# Interface mutations in a minibinder against a fungal ketoreductase domain

The target is the ketoreductase (KR) domain of reducing polyketide synthase 8 from Fusarium mangiferae.

Target sequence: TYLLLGLAGDFGISIALWMFDSGARHVVLASRNPVVLQPVVDHVAATHGATLRFMAIDICDEGSLSAAWAEIHTSMPPVGGIMNGAMLMRDQLFADQPWSDFSAVMGPKVRGTQNLVALLDREVAPEQLDFVVFFSSAVAVAGNGGQTAYGSSNWFMQGTASNMRQRGYPGCVVHIGGV

Starting binder: MSLFEKAFEKFLNASPKEWQDLFDEIYELLSEYLKEDYEKFLEEFKEFLKDNNASEETIEELSKLLEKEGPSEFSVMLVLIAIFAAGIFKKRNQ

The two are predicted to dock like this:
């Protein structure tokens, strides 16, 4: 099973379809409030003999994450790969936002990532995972001589992925550009 | 070989400890190509998908999303992840 967190929209669906074409058989698209696209679920079952499942997961809530993890392992093959898109902010212009608004958005996302890592440390031997990919979104505040709050989140994600690799997990981060 | 095919071969032959350097390197190459000629970038990516047995639905959905997002960093990320997934699943099937 492949778990795509925070990716229950167009991006995750596009990637899941590609994964099914490439041989995946079980993909979970998760977000806090997913819009379940039953026609896509039915189509994937008919054309690939595969399971696409939408799940409501709040990774900032350890109970939600743990319950969802248990549910997946009860009803589907073990998780063999994870993509964490909780840090993606694809349509938001950062330059017009005060720092306090940014902290309120990013704090929960940092905590959710930490919850995921803690779960993996408890439940999953590193060799069970083919990949753990973190998506990072960065918007630099150019010309002021300082780092943006997004720059700080990128450093957090790089450190998280590096720490996981030091412990044997196949972790990496994809950065959406920065200046 | 296209940039997409070269990237695919690199992921296919790499170990997980090499992936971070590959992500960083390939992201920059894709970003530069995307800025030079986005229409050619899209055409060659569609050909890469076709050559790697993508279904018509997958080609259409990825193409629509890339056209919507335009020549953006999000488009580079989407393409990078698609190439990475191709390499990972090919490796598993060997």
């Amino acid at each position: 099973t492949y778990l795509l967190l925070g990716l229950a929209g167009d991006f995750g669906i596009s990637i899941a379809l590609w994964m099914f074409d490439s041989g995946a058989r079980h993909v979970v698209l998760a977000s806090r409030n997913p819009v379940v696209l039953q026609p896509v679920v039915d189509h994937v079952a008919a054309t690939h003999g595969a399971t696409l499942r939408f799940m409501a997961i709040d990774i900032c809530d350890e109970g939600s994450l743990s319950a969802a993890w248990a549910e997946i392992h009860t009803s589907m093959p073990p998780v063999g790969g994870i993509m964490n898109g909780a840090m993606l902010m694809r349509d938001q212009l950062f330059a017009d936002q005060p720092w306090s608004d940014f902290s309120a958005v990013m704090g929960p996302k940092v905590r959710g990532t930490q919850n995921l890592v803690a779960l993996l440390d408890r439940e999953v031997a590193p060799e069970q995972l083919d990949f753990v990919v973190f998506f990072s979104s960065a918007v630099a505040v150019a010309g002021n001589g300082g780092q943006t709050a997004y720059g700080s989140s990128n450093w957090f994600m790089q450190g998280t992925a590096s720490n996981m690799r030091q412990r044997g997990y196949p972790g990496c981060v994809v950065h959406i550009g920065g200046v | 070989m296209s940039l997409f095919e070269k990237a695919f071969e690199k992921f296919l032959n790499a170990s997980p400890k090499e992936w971070q350097d590959l992500f960083d390197e390939i992201y920059e190459l894709l970003s530069e190509y995307l800025k030079e000629d986005y229409e050619k970038f899209l055409e060659e990516f569609k050909e890469f998908l076709k050559d790697n047995n993508a279904s018509e639905e997958t080609i259409e959905e990825l193409s629509k999303l890339l056209e919507k997002e335009g020549p953006s960093e999000f488009s580079v990320m989407l393409v990078l992840i698609a190439i990475f997934a191709a390499g990972i699943f090919k490796k598993r099937n060997q």

All structures and binding changes here are computed predictions, not measurements.

## E61Y, F74Y, A85L and R92K

In the starting binder, Glu61 rests on target Leu17, Phe74 meets target Phe11 and Arg90, Ala85 grazes target Trp18, and Arg92 engages target Tyr2 and Asp130. Together, these mutations likely favor complex formation, and the mutant becomes the incumbent on which we build.

Tyr61 spans target Asp10, Ile13, Ser14 and Leu17, hydrogen-bonding to the aspartate. Leu85 reaches target Trp18, Met19, Met83 and Phe131. Tyr74 and Lys92 each lose a partner, so I suspect the gain comes from added burial at 61 and 85, though neither is tested alone.

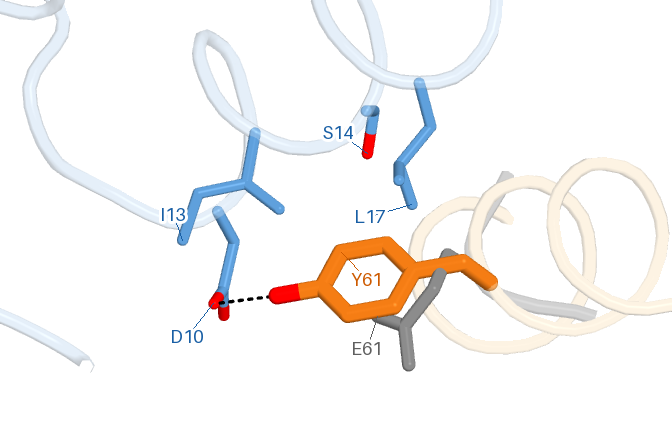
E61Y beside target Asp10, Ile13, Ser14 and Leu17, with the old side chain gray, the new one orange and target residues blue. Throughout, dashed lines are the polar contacts of just the one model drawn; only those that persist from model to model count as bonds in the text.

## E57Q, A86W and F89Y

Glu57 hydrogen-bonds to target His43, Ala86 touches target Trp18, and Phe89 nestles among target Tyr2, Met19, Ser22 and Ala24. This mutant is predicted to perform worse than the incumbent.

Gln57 keeps its hydrogen bond, but Tyr89 gives up most of its pocket and bonds to the backbone of target Ser22. Trp86 lies against target Trp18, which binder Leu85 no longer reaches. Either disturbance of hydrophobic packing could be responsible.

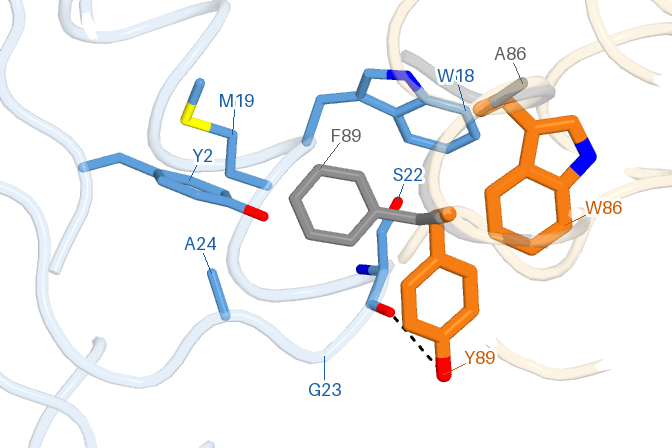
F89Y and A86W with target Tyr2, Trp18, Met19 and Ser22.

## Y27T, S55F and E73S

Tyr27 lies against target Val174 and Ile176, Glu73 shares that isoleucine, and Ser55 hydrogen-bonds to target Asp21. Our calculations indicate that the mutations are neutral toward complex formation, so the incumbent stays.

Phe55 retains a backbone bond to target Asp21 and adds target His48. Ser73 keeps its contact, while Thr27 only brushes target His175. Gains and losses may cancel.

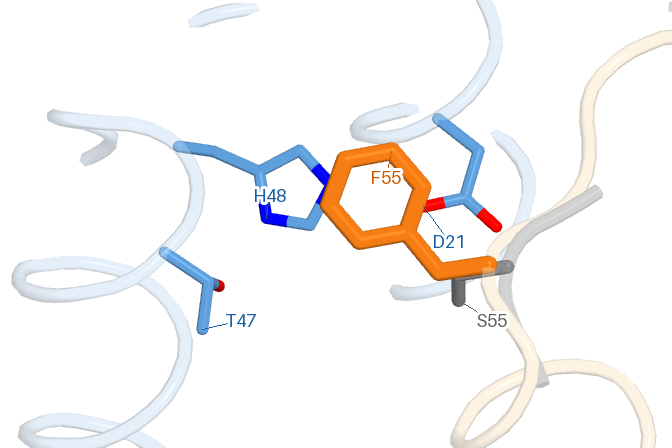
S55F with target Asp21, Thr47 and His48.

## Q20L, A54I, E73L and F89Y

Gln20 hydrogen-bonds to the target at Arg165 and the Val173 backbone. Ala54 touches target Trp18, Glu73 touches target Ile176, and Phe89 occupies its pocket. These mutations are expected to weaken the complex greatly.

The mutant cannot be placed reliably on the target, leaving no contacts to interpret. Leu20 cannot form side-chain hydrogen bonds, Ile54 adds bulk and F89Y recurs, but the blame cannot be apportioned.

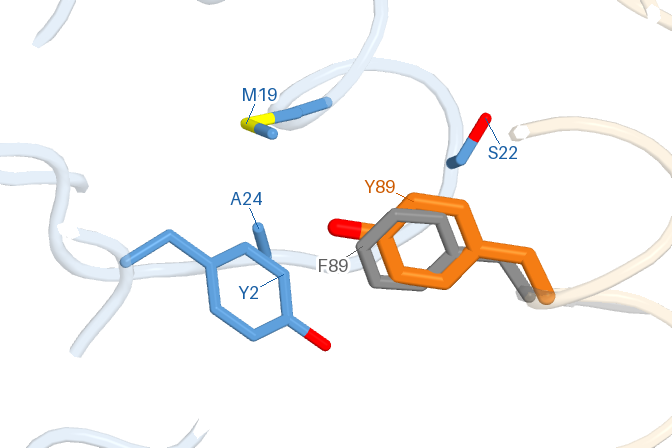
F89Y with target Tyr2, Met19, Ser22 and Ala24.

## S55R, K68N, Y74T and I81V

Ser55 bonds to target Asp21, Lys68 pairs with target Asp10, and Tyr74 touches target Phe11. Ile81 sits among target Ile15, Met83, Phe135 and Val174. The mutations likely leave complex formation about the same and are not kept.

Asn68 loses the salt bridge and Val81 loses target Val174. Thr74 still meets target Phe11, and Arg55 preserves the backbone bond. Apparently neither the salt bridge nor isoleucine's extra carbon is essential.

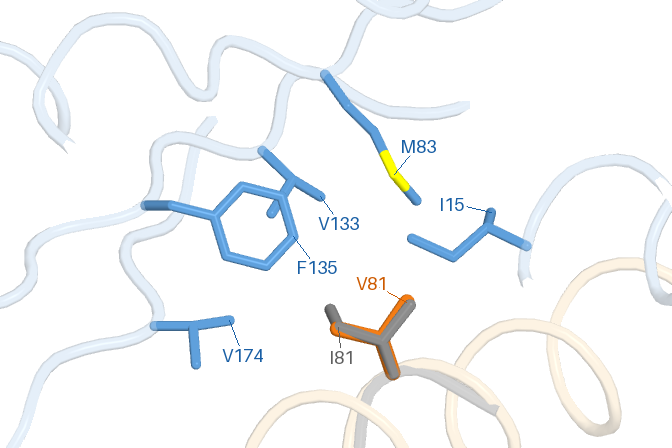
I81V with target Ile15, Met83, Val133, Phe135 and Val174.

## Q20F, S55H and F89H

Gln20 bonds to target Arg165 and Val173, Ser55 bonds to target Asp21, and Phe89 fills the pocket beside target Met19. Against the target, this mutant is computed to fare worse than the incumbent.

Phe20 touches target Gln158, Val173 and His175 but forfeits glutamine's hydrogen bonds. His55 keeps its backbone bond, while His89 bonds to target Tyr2 and Ser22 and loses target Ala24. Polarity may be misplaced twice, removed at 20 and introduced at 89.

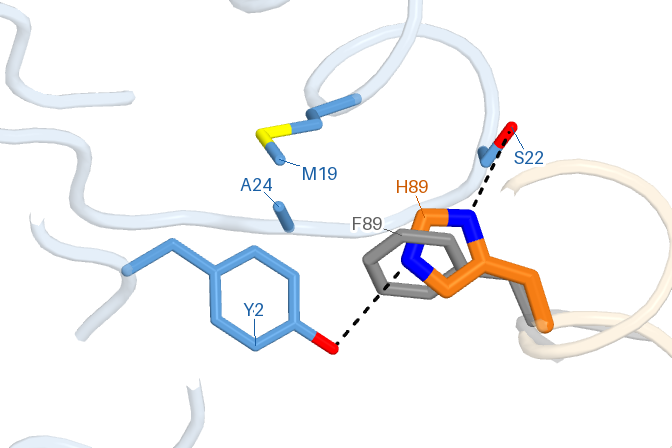
F89H with target Tyr2, Met19, Ser22 and Ala24.

## N53G, L62I and A82I

Asn53, in a loop, skims target Asp21. Leu62 touches target Ser14, and the Ala82 backbone hydrogen-bonds to target Trp18. Our calculations indicate that this set slightly favors complex formation, making it the new incumbent.

Ile82 keeps the backbone bond and adds side-chain packing against the same tryptophan. Gly53 and Ile62 keep their predecessors' contacts, so better coverage of the indole is a plausible explanation.

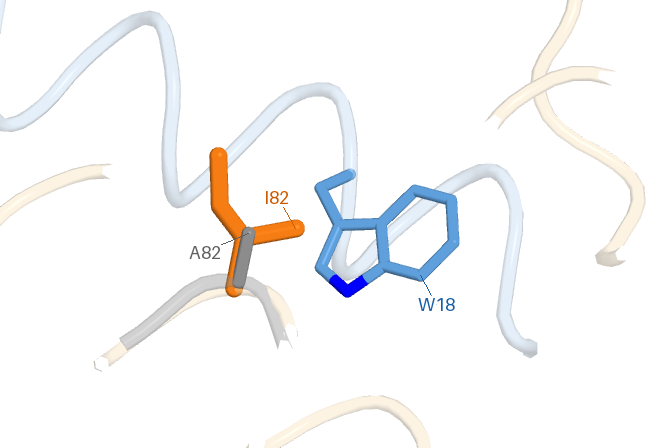
A82I with target Trp18.

## L49F, A54F and Y74I

Leu49 and Ala54 both touch target Trp18, while Tyr74 meets target Phe11 and Arg90. The mutations are expected to weaken the complex severely.

Both phenylalanines contact the tryptophan, Phe54 also reaches target Asp21 and Ser22, and Ile74 meets target Phe11 and Leu88. Elsewhere, binder Trp19 and Gln20 lose packing. My reading is that the added rings crowd the tryptophan and shift the binder, which would fit the earlier result with A54I.

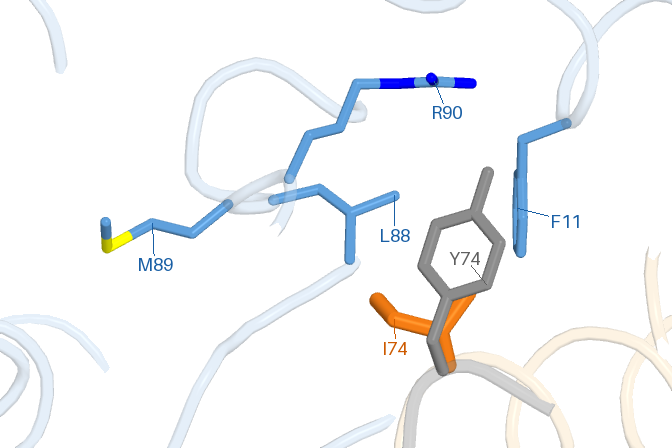
Y74I with target Phe11, Leu88, Met89 and Arg90.

## W19R, F23M and Y74E

Trp19 covers target Phe131, Pro170 and Cys172, Phe23 follows the target strand from Cys172 to Val174, and Tyr74 meets target Phe11 and Arg90. These mutations likely have little effect on complex formation, and the incumbent stands.

Arg19 bonds to the backbone of target Asp130, Met23 touches target Val174, and Glu74 lies against target Arg90 and Ala138. Binder Glu69 loses its salt bridge. The contacts do not readily explain why shedding so much aromatic packing is tolerated.

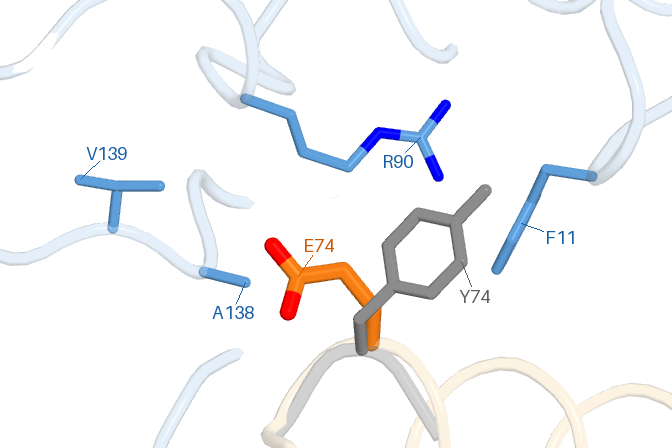
Y74E with target Phe11, Arg90, Ala138 and Val139.

## E39D, N52G and E57Y

Glu39 has no lasting target contact, Asn52 grazes target Trp18, and Glu57 rests on target His43. The mutant is predicted to perform on par with the incumbent and is set aside.

Tyr57 adds target Leu17, while Asp39 and Gly52 gain nothing. Binder Thr58 and Tyr61 each lose some packing, perhaps offsetting the new ring.

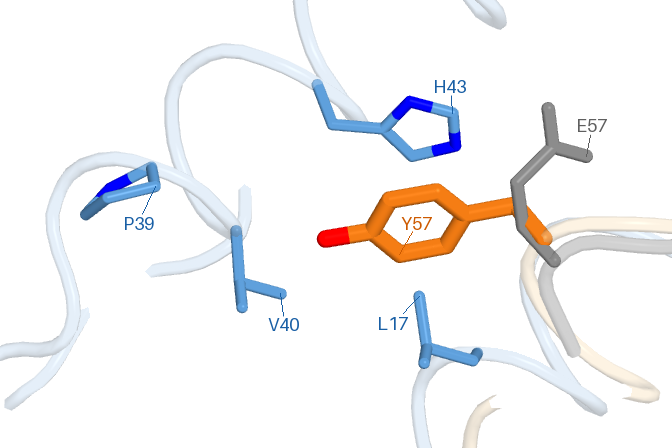
E57Y with target Leu17, Pro39, Val40 and His43.

## Q20W, S55H, L65F and L78V

Gln20 bonds to target Arg165 and Val173, and Ser55 to target Asp21. Leu65 touches target Asp10, and Leu78 meets target Phe11 and Ser14. Our calculations indicate that the mutations disfavor complex formation.

Trp20 packs broadly and bonds to the backbone of target Gly171, but loses the original hydrogen bonds. Val78 loses target Ser14, whereas His55 retains its bonds and Phe65 gains target Phe11. Position 20 is again my main suspect, although the shorter Val78 may contribute.

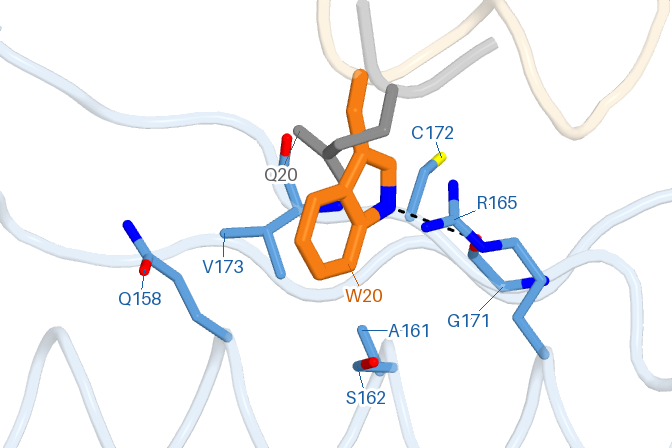
Q20W with target Gln158, Arg165, Gly171, Cys172 and Val173.

## F8L, F23M and Y33K

Phe8 and Tyr33 make no persistent target contact, and Phe23 lies along target Cys172, Val173 and Val174. These mutations are expected to strengthen the complex slightly, and the mutant becomes the incumbent.

Met23 keeps target Cys172 and Val174, while Leu8 and Lys33 stay off the interface. Binder Phe84 and Ile88 gain packing on target Val133 and Phe131, respectively. The mutated residues' own contacts do not explain the gain; the helices may settle differently.

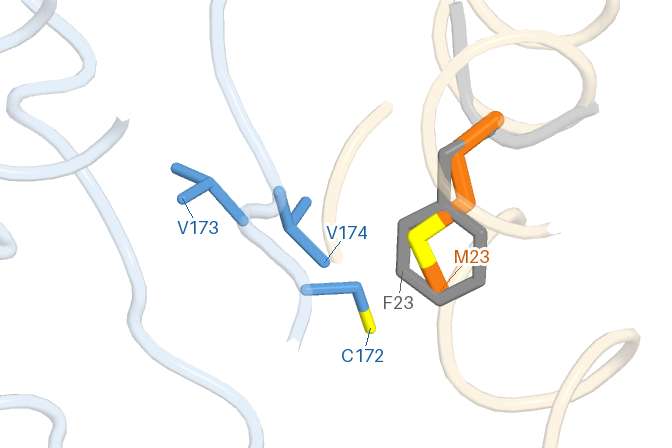
F23M with target Cys172, Val173 and Val174.

## D24S, E69T and N93T

Asp24 hydrogen-bonds to target His175, Glu69 forms a salt bridge with target Arg90, and Asn93 brushes target Ser22. The mutations likely disfavor complex formation.

Ser24 scarcely reaches the histidine, and neither threonine holds a target contact. Losing both polar links together may be the cost, since the salt bridge vanishes without a net penalty in the mutant containing W19R.

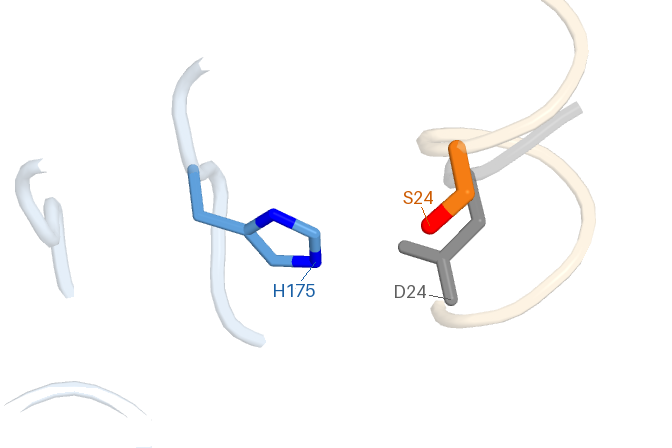
D24S with target His175.

## L12Y, L65F and Y74E

Leu12 has no stable target partner, Leu65 touches target Asp10, and Tyr74 meets target Phe11, Leu88 and Arg90. The mutant is modelled as roughly matching the incumbent and is not adopted.

Tyr12 remains off the interface. Glu74 retains only target Arg90, while Phe65 gains target Phe11 and Arg90, so one ring may stand in for the other. Binder Asp24 loses its hydrogen bond, suggesting that this link alone is not essential either.

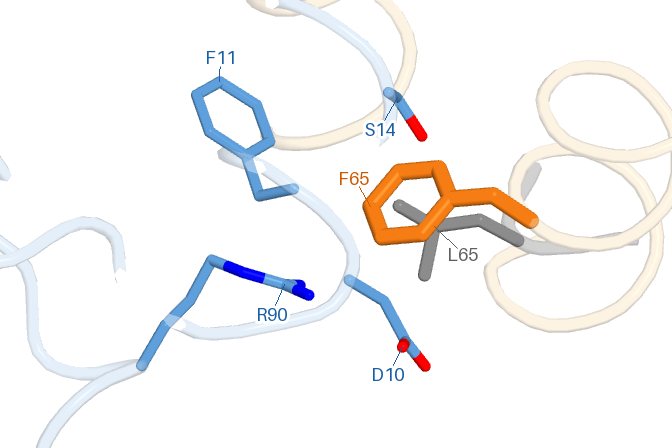
L65F with target Asp10, Phe11, Ser14 and Arg90.

## The final design and what the predictions favor

The best design carries F8L, F23M, Y33K, N53G, E61Y, L62I, F74Y, A82I, A85L and R92K. It is predicted to bind far better than the start, with a confidently modelled interface.

Final binder: MSLFEKALEKFLNASPKEWQDLMDEIYELLSEKLKEDYEKFLEEFKEFLKDNGASEETIEYISKLLEKEGPSEYSVMLVLIIIFLAGIFKKKNQ

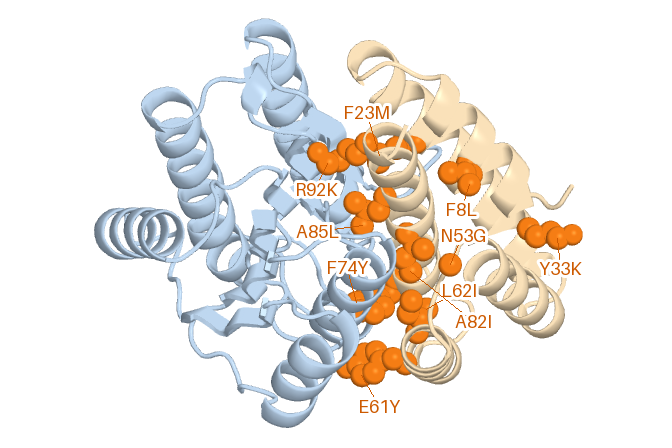
The final complex, with the target pale blue, the binder pale orange and side chains that differ from the start as orange spheres.

The predictions favor a hydrophobic helical face, with binder Met77, Leu78, Ile81, Phe84 and Leu85 covering the target's Phe11, Ile15, Met83, Phe131 and Phe135. Around target Trp18, they favor aliphatic residues at binder positions 49, 82 and 85, and alanine at 54 and 86. Tyr61 suits the target helix, and Phe89 suits the pocket by target Met19.

Among polar contacts, they favor Gln20 bonding to the backbone of target Val173, with Asp24 and Glu69 facing target His175 and Arg90. Binder positions 55, 57 and 74 appear more permissive.

Because every mutation comes in a group, these preferences are inferences. They argue against bulk at 54 or 86, polar rings at 89, hydrophobic replacements for Gln20, and removing Asp24 and Glu69 together.